# Nanobody replacements at the interface with a DUF3168 protein

The starting design is a 114-residue nanobody set against the strands and an adjoining loop of a DUF3168 domain-containing protein from Micromonosporaceae. All structures and binding effects here are model predictions, and experiments might show otherwise.

Target: MAQTTARNPVNAVQKAIVTTLRADGALSGMLPGGVHDEPPERITGDYLRLGDHLSTPDNTMTTFGRQITTTLHVWTKSEGNKRGQDIANRVIELLDHKPAALDVDGHKIVIIRCEFDQALRDPNPLWRHHVIRFRINTEQED

Starting nanobody: QVQLQESGGGLVQAGGSLRLSCAASGSIADYNIVGWYRQAPGKQREFVAISINEFGDSAGSVKGRFTISRDNAKNTVYLQMNSLEPEDTAVYYCNVQNPTDGYWGQGTQVTVSA

Co-folded model of the target and the binder:
């Protein structure tokens, strides 16, 4: 395979994130509204949504790769930040420094790390909002 | 302490565009999160768009239509609003924050007529 073309796996990576998060029983129990790439118009329980992503080439002398940044959004109806933080902590436990958690055909996940997580400040929210950002480096295998 | 003042709102016909500006009284370079929220009459304030460390994201209801940006040299946050719908009618508030501090503006009215 001497003439392989570089590919951008970003959509497959995002799908793998959704698959992994949906498979976790503890997280599913905390998210009655579910995990969504594109949420339905009406959600009645706490939920997690994938946000936008950025994917840029990150090649070596011998490999094709991508650096992917993706943001996850946690929305909760709680009086404080504890529930949102508990959900964010579980997501980080599932993904942070665990490249084997993501299965992307034809690509190795070199590293996945939590770059940032924060409860957003809002003086009077109906829904509280946590954000979690992951940096993901991939290496194309073929 | 930073004071924020929104401008650029007004009356616009459905399908139109507006650009909101949010001028800060001081440097916003130390605030890694900037955002826009809105509140329609009789509703709770809701998320519209956010930028974290220069990477933006928007609410599903406005995805693809609204874009947040910032210009640290001008201490200004922007919201570009395209393909406006009557459901976008609200007071729009800008926000800057970091892990320790957050500030909100006083809001600007956007009214979208059919």
């Amino acid at each position: 395979m001497a003439q392989t073309t570089a590919r951008n796996p970003v959509n497959a990576v995002q799908k793998a994130i959704v698959t992994t998060l949906r498979a976790d029983g503890a997280l599913s129990g905390m998210l009655p509204g579910g995990v969504h790439d594109e949420p339905p118009e009406r959600i009645t329980g706490d939920y997690l949504r994938l946000g936008d992503h950025l994917s840029t080439p990150d090649n070596t002398m011998t490999t094709f790769g991508r650096q992917i940044t993706t943001t996850l959004h946690v929305w909760t109806k709680s009086e404080g930040n504890k529930r949102g933080q508990d959900i964010a902590n579980r997501v980080i436990e599932l993904l942070d420094h665990k490249p084997a958690a993501l299965d992307v055909d034809g690509h190795k996940i070199v590293i996945i790390r939590c770059e940032f997580d924060q409860a957003l400040r809002d003086p009077n929210p109906l829904w509280r909002h946590h954000v979690i950002r992951f940096r993901i480096n991939t290496e194309q295998e073929d | 302490q930073v004071q924020l003042q929104e401008s650029g709102g007004g009356l616009v016909q459905a399908g139109g565009s507006l650009r909101l500006s949010c001028a800060a009284s001081g440097s916003i370079a130390d605030y890694n999160i900037v955002g826009w929220y809105r509140q329609a009459p009789g509703k709770q304030r809701e998320f519209v768009a956010i930028s974290i460390n220069e990477f933006g994201d928007s609410a599903g209801s406005v995805k693809g239509r609204f874009t947040i940006s910032r210009d640290n040299a001008k201490n200004t946050v922007y919201l570009q609003m395209n393909s406006l719908e009557p459901e976008d009618t609200a007071v729009y508030y800008c926000n800057v924050q970091n892990p320790t501090d957050g500030y909100w503006g006083q809001g600007t009215q956007v009214t979208v007529s059919a």

Numbering is sequential along each chain, without an antibody scheme, and residues are the binder's unless marked as the target's. CDR2 lies across the strands, with Ile52 against target Phe116, Val131 and Arg133. CDR3 follows the target from Gln118 to Arg121, while framework Phe47 rests on target Trp75.

Each candidate derives from, and is compared with, the baseline, the best design so far.

## CDR2 and the target's strands

The first candidate changes isoleucine 33 to valine and aspartate 57 to glutamate. Ile33 touches target Gln118 and Leu120; Asp57 pairs with target Arg49 and hydrogen-bonds to target His73 and the Asp52 backbone. The swap is predicted to give a stronger binder, which becomes the baseline. Val33 retains target Leu120, and Glu57 loses the salt bridge but keeps the hydrogen bonds and packs against target His73. Its longer reach may help, though neither replacement is isolated.

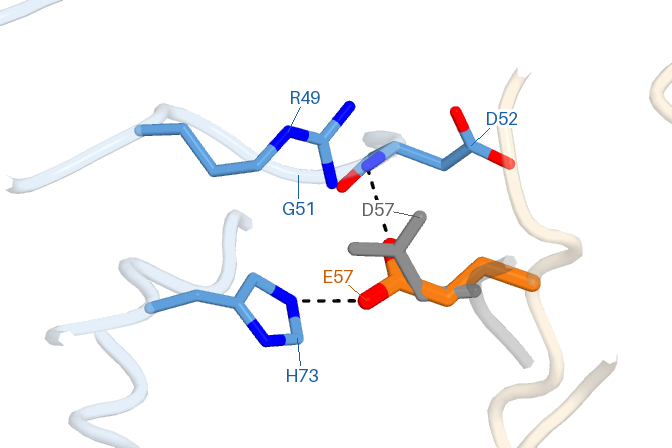
Aspartate 57 to glutamate (old side chain gray, new orange), with target Arg49, Asp52 and His73 in blue. The close-ups each come from a single predicted structure, whose polar contacts are dashed; the text follows the consensus of the predictions, so the two can differ.

Glycine 56 to arginine and aspartate 101 to glutamine alter residues that graze target Asp52 and Arg121, respectively. This variant is predicted to bind worse. Neither gains a contact, and Ile52 loses its backbone hydrogen bond to target Arg133, perhaps because CDR2 needs glycine's flexibility.

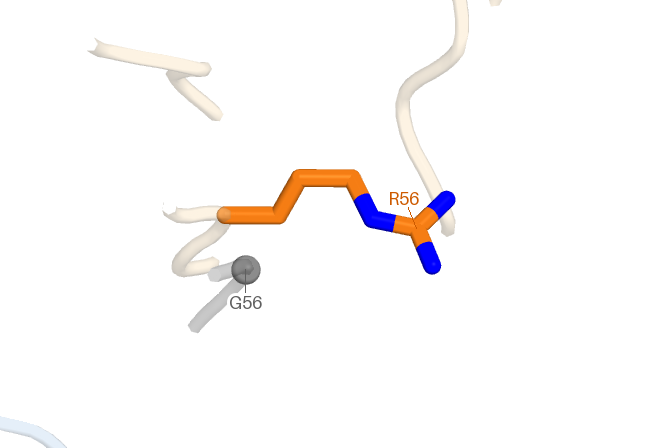
Glycine 56 to arginine, with no target residue close enough to draw.

Next come isoleucine 52 to valine, serine 58 to asparagine and threonine 100 to aspartate. Ile52 contacts target Phe116, Val131 and Arg133; the others are peripheral. The candidate is modelled as affinity-preserving, and the baseline stays. New backbone hydrogen bonds to target Asp52 and Arg121 may offset the loss of target Val131 packing and of framework salt bridges (Arg45 to target Asp122, Lys63 to target Asp52).

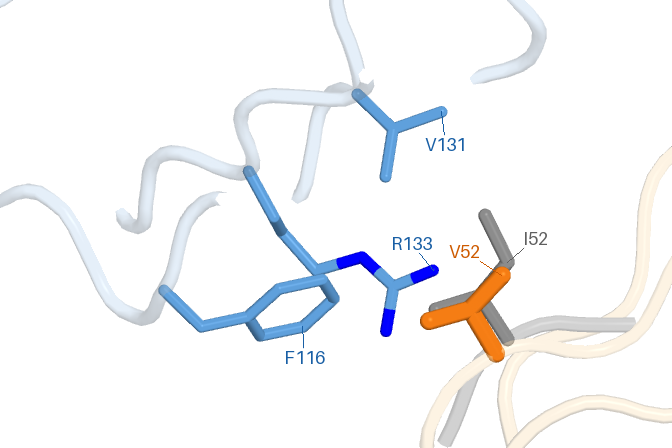
Isoleucine 52 to valine, with target Phe116, Val131 and Arg133.

Phenylalanine 55 to tryptophan accompanies asparagine 98 to phenylalanine. Phe55 lies against target Asp52, His53, Leu54 and Arg133, while Asn98 brushes target Gln118 and Arg121. With both in place, the modelled nanobody plausibly binds worse. Trp55 shifts toward target Thr71 and Phe116, Phe98 finds no steady partner, and Ile52 loses its backbone bond, suggesting that bulk displaces CDR2.

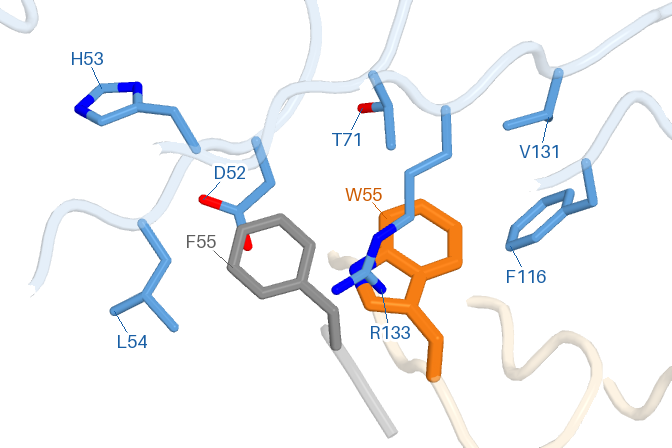
Phenylalanine 55 to tryptophan, with target Leu54, Thr71, Phe116 and Arg133.

Isoleucine 52 to methionine and asparagine 98 to lysine revisit the contacts with target Phe116 and Gln118. The computed interaction is weakened. Both residues keep their predecessors' contacts, leaving the cause unclear, although the Arg45 salt bridge and Glu57's bond to the target Asp52 backbone disappear.

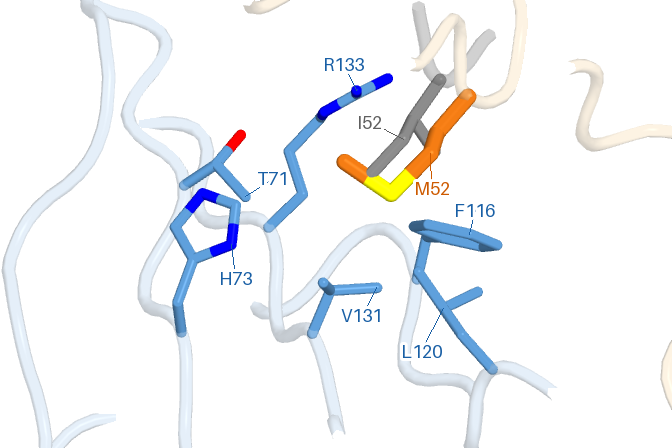
Isoleucine 52 to methionine, with target Phe116, Val131 and Arg133.

## CDR3 and the target's loop

Valine 33 to isoleucine and glutamate 57 to aspartate restore the starting residues beside target Leu120 and His73. They come with threonine 100 to asparagine and aspartate 101 to proline, at positions skimming target Arg121. According to the prediction, this binder holds the target less well. Ile33 packs more widely, but hydrogen bonds from Asn32 to target Gln118 and from the Pro99 backbone to target Arg121 vanish. The reversions, or a proline-constrained CDR3, could be responsible.

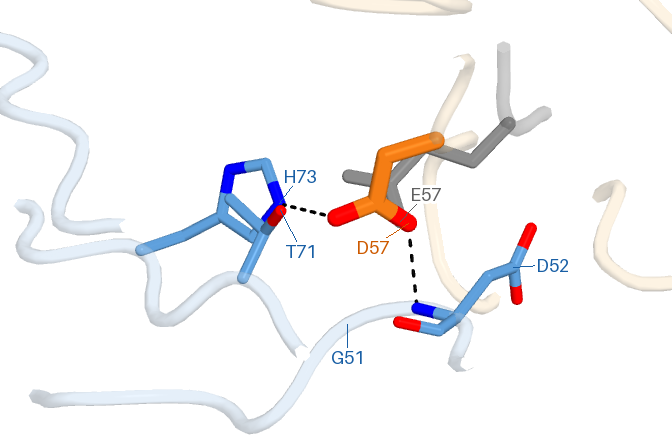
Glutamate 57 to aspartate, with target Gly51, Asp52 and His73.

Isoleucine 50 to phenylalanine is paired with proline 99 to phenylalanine. Ile50 grazes target Leu120, and Pro99 rests on target Gln118. Swapping these in is expected to leave a weaker binder. Phe50 reaches target His73 and Val131, Phe99 loses the packing on target Gln118, and Ile52 loses its backbone bond. A ring at position 50 may crowd CDR2.

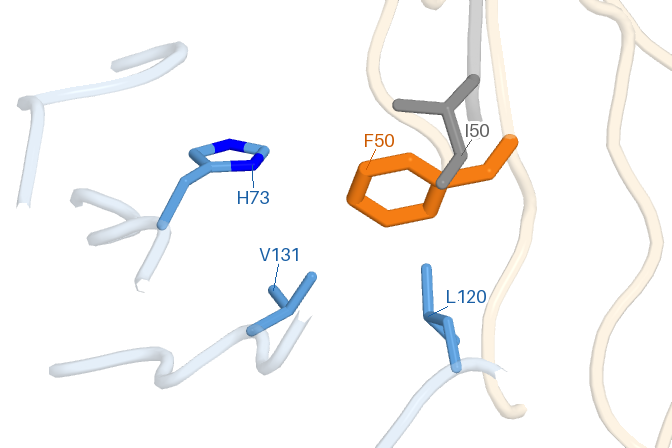
Isoleucine 50 to phenylalanine, with target His73, Leu120 and Val131.

Another candidate combines asparagine 53 to valine, glutamine 97 to valine, proline 99 to valine and aspartate 101 to tyrosine. Asn53 touches target Phe116, Gln97 and Pro99 hydrogen-bond to target Arg121, and Asp101 brushes it. The variant is predicted to bind far worse, and no reliable pose emerges. One possible cause is that valine cannot reproduce Gln97's side-chain bond to the target backbone.

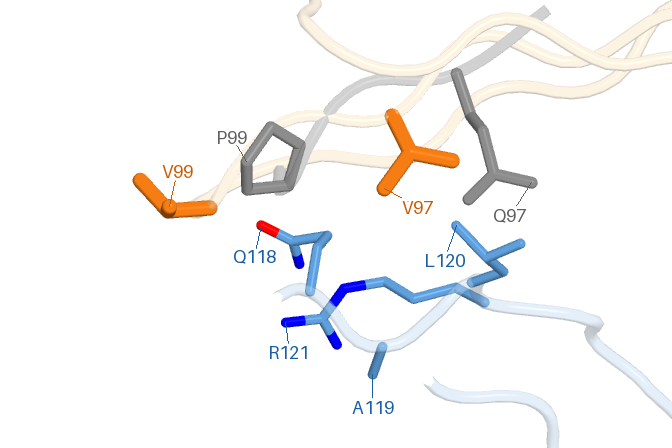
Glutamine 97 to valine and proline 99 to valine, with target Gln118 through Arg121.

Valine 33 to threonine, asparagine 53 to leucine, phenylalanine 55 to valine and aspartate 101 to glutamate alter contacts with target Leu120, Phe116, Leu54 and Arg121, respectively. The set is modelled as affinity-lowering. Val55 retains only target Arg133, and both framework salt bridges go, although Glu57 gains one with target Arg49. Valine may be too short to span the strands.

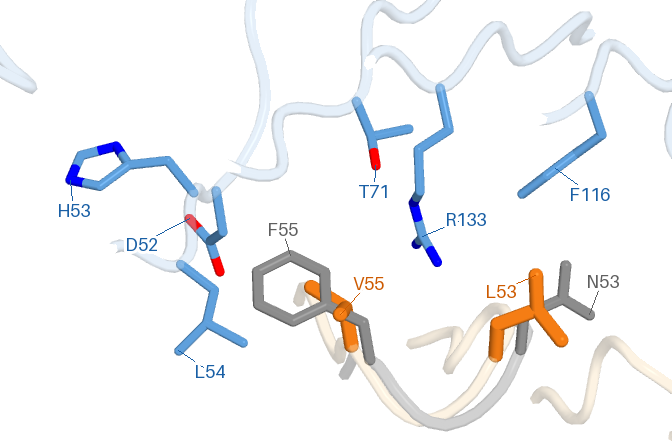
Phenylalanine 55 to valine and asparagine 53 to leucine, with target Leu54, Phe116 and Arg133.

Glutamate 57 to asparagine comes with glutamine 97 to aspartate, asparagine 98 to glutamate and glycine 102 to aspartate. Glu57 bonds to target His73 and Gln97 to target Arg121, which the others only skim. With these in place, the nanobody is expected to bind far worse. It cannot be placed confidently, so explanations are tentative: hydrogen bonds may be lost, or an acidic CDR3 may repel target Asp117 and Asp122.

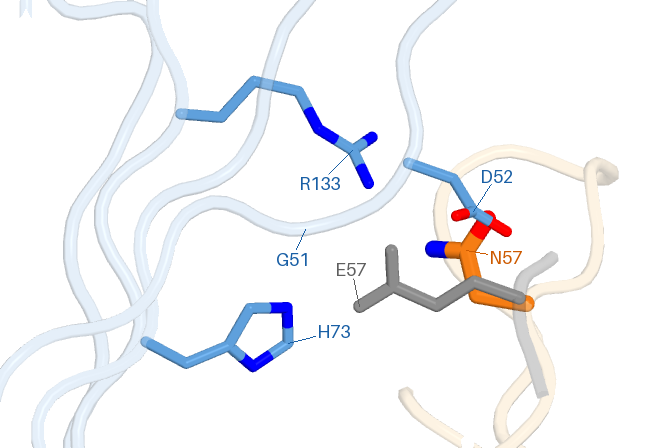
Glutamate 57 to asparagine, overlaid on the baseline pose, with target Asp52, His73 and Arg133.

## The surface around target Phe116

Valine 33 to threonine and asparagine 53 to glutamine change residues resting on target Leu120 and Phe116; serine 58 to glycine and asparagine 98 to arginine change peripheral ones. The predicted interaction is weakened. Gln53 keeps its partner, Thr33 trades its packing for a hydrogen bond to target Gln118, and both framework salt bridges go. Position 33 may prefer a nonpolar side chain.

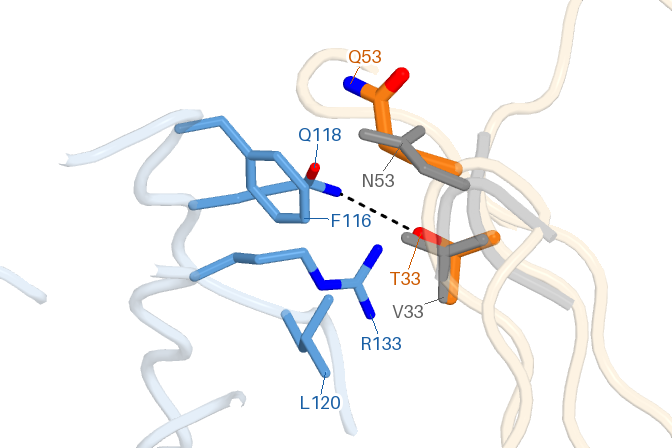
Valine 33 to threonine and asparagine 53 to glutamine, with target Phe116, Gln118 and Leu120.

Asparagine 53 to methionine, again beside target Phe116, joins glycine 56 to tyrosine and threonine 100 to glutamine, which lie near target Asp52 and Arg121. The prediction makes this binder worse at holding the target. Met53 adds target Arg133, the other replacements gain nothing, and both framework salt bridges disappear. Removing Gly56 may again strain CDR2.

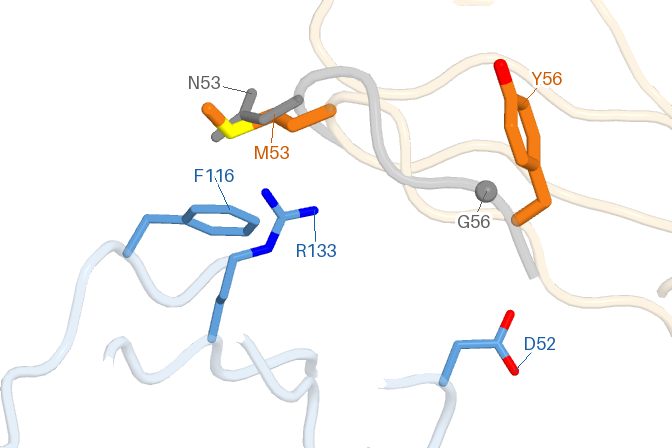
Asparagine 53 to methionine and glycine 56 to tyrosine, with target Asp52, Phe116 and Arg133.

Isoleucine 50 to lysine, phenylalanine 55 to leucine, glutamine 97 to threonine and asparagine 98 to aspartate follow. Ile50 and Gln97 adjoin target Leu120, Phe55 covers target Leu54, and Asn98 grazes target Gln118. The swap is predicted to leave a far weaker binder, without a dependable pose. Burying lysine's charge or shortening Gln97 could each contribute.

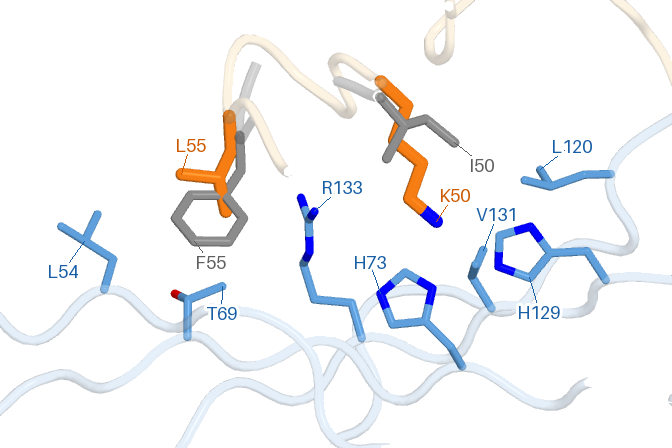
Phenylalanine 55 to leucine and isoleucine 50 to lysine, overlaid on the baseline pose, with target Leu54, Leu120 and Arg133.

Asparagine 53 to leucine and phenylalanine 55 to glutamine are combined with proline 99 to arginine and threonine 100 to lysine. The old residues meet target Phe116, Leu54, Gln118 and, faintly, Arg121, respectively. This variant is predicted to bind better and becomes the baseline. Leu53 packs against target Glu115 and Phe116, while Gln55 retains target Leu54 and Arg133 and hydrogen-bonds to target Thr69. Arg99 engages both the charge and the backbone of target Asp117, and the Lys100 backbone bonds to target Arg121. These polar contacts probably help, although no replacement can be credited alone.

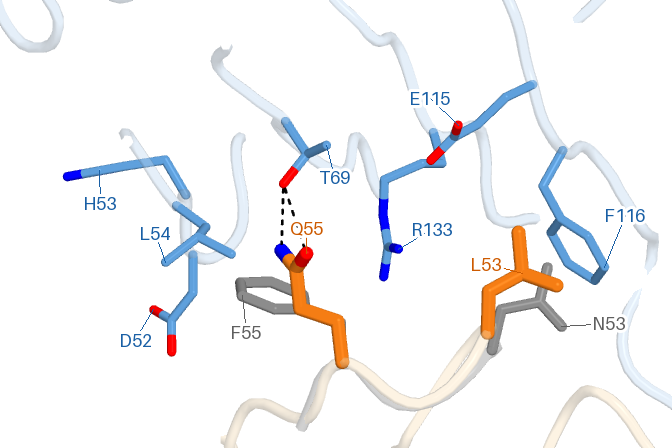
Phenylalanine 55 to glutamine and asparagine 53 to leucine, with target Leu54, Thr69, Glu115 and Phe116.

## The flanks at target His73 and Arg121

Valine 34 to alanine, serine 58 to alanine and aspartate 101 to valine come next. Val34 has no steady target contact, and the others graze target Asp52 and Arg121. The candidate is modelled as affinity-enhancing and is carried forward. The new residues add no contacts that explain this. Elsewhere, Phe47, Ile50 and Arg99 gain packing on target His129, Leu120 and Gln118, respectively, suggesting an indirect effect.

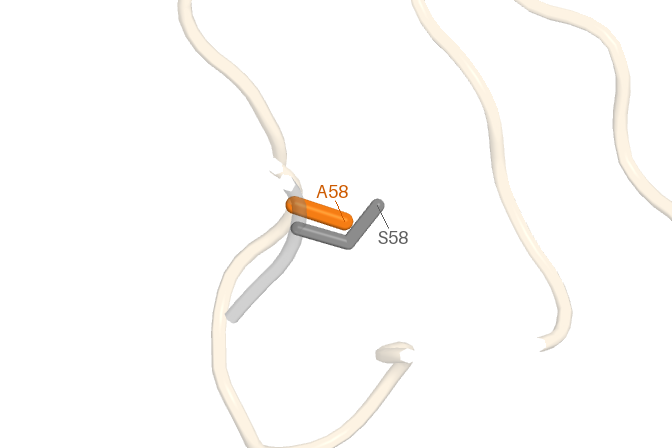
Serine 58 to alanine, with no target residue close enough to draw.

Glutamate 57 to asparagine, asparagine 98 to serine and lysine 100 to arginine alter hydrogen-bonding residues: Glu57 engages target Asp52 and His73, and the other two reach target Arg121 through their backbones. With these in place, the modelled nanobody plausibly binds far worse. Asn57 keeps the bonds and adds target Thr71, but Ser98 loses its bond to target Arg121 and Trp104 leaves target Asp122. These modest shifts do not explain so large a drop.

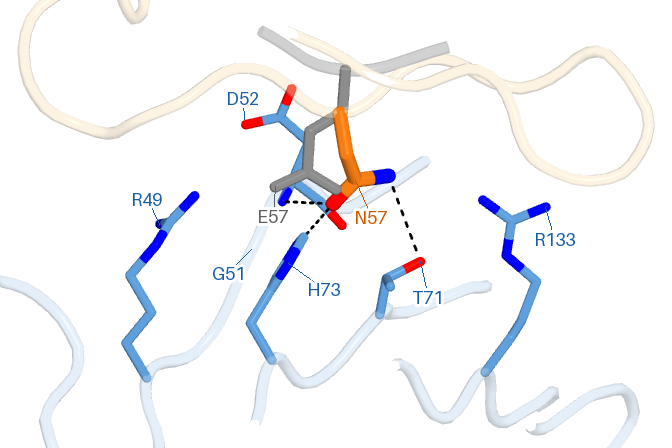
Glutamate 57 to asparagine, with target Asp52, Thr71 and His73.

Isoleucine 50 to tryptophan and glycine 102 to serine replace a residue packed against target Leu120 and one brushing target Arg121. The computed interaction is greatly weakened. Trp50 meets target His73 and His129 instead, while Phe47 loses target Trp75 and His129. The large ring probably displaces this framework contact.

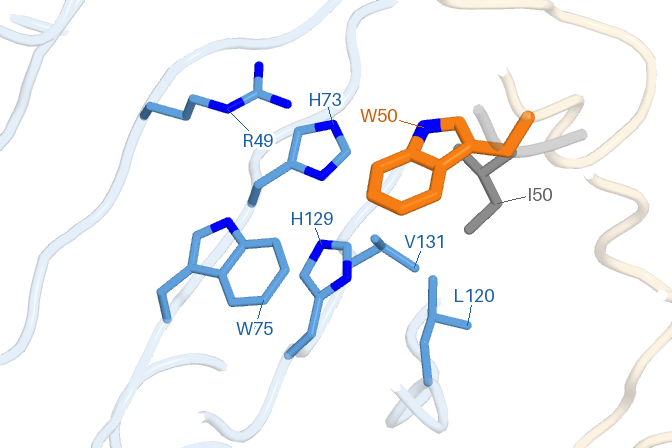
Isoleucine 50 to tryptophan, with target His73, Trp75, Leu120 and His129.

## The whole interface

The best design carries Val33, Ala34, Leu53, Gln55, Glu57, Ala58, Arg99, Lys100 and Val101. It is predicted to bind far better than the start, with a confidently modelled interface.

Final nanobody: QVQLQESGGGLVQAGGSLRLSCAASGSIADYNVAGWYRQAPGKQREFVAISILEQGEAAGSVKGRFTISRDNAKNTVYLQMNSLEPEDTAVYYCNVQNRKVGYWGQGTQVTVSA

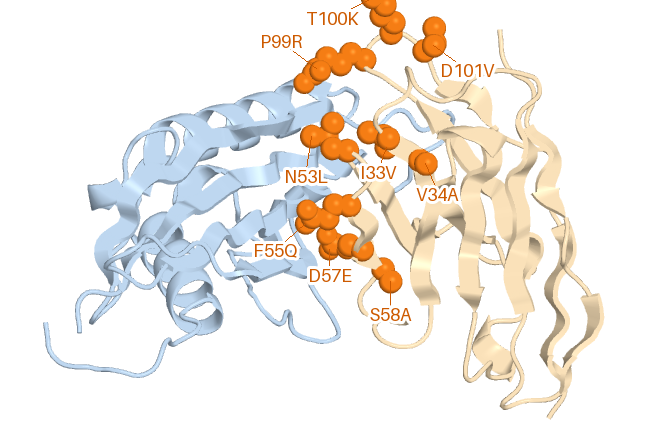
The final complex, with the target pale blue, the binder pale orange and changed side chains as orange spheres.

The predictions favor moderately sized aliphatic side chains at binder positions 33, 50, 52 and 53, covering target Phe116, Leu120 and Val131. Around this patch they favor long polar side chains: Gln55 toward target Thr69, Glu57 toward target His73, Gln97 toward target Gln118 and Arg121, and Arg99 toward target Asp117. CDR3 backbone bonds and the framework aromatics Phe47 and Trp104 complete the interface.

They disfavor rings or lysine at position 50, threonine at 33, bulky substitutes for Gly56, asparagine at 57 and shorter substitutes for Gln97. Every candidate that replaces Asn98 also fares worse. Because replacements always come in groups, each of these preferences remains an inference.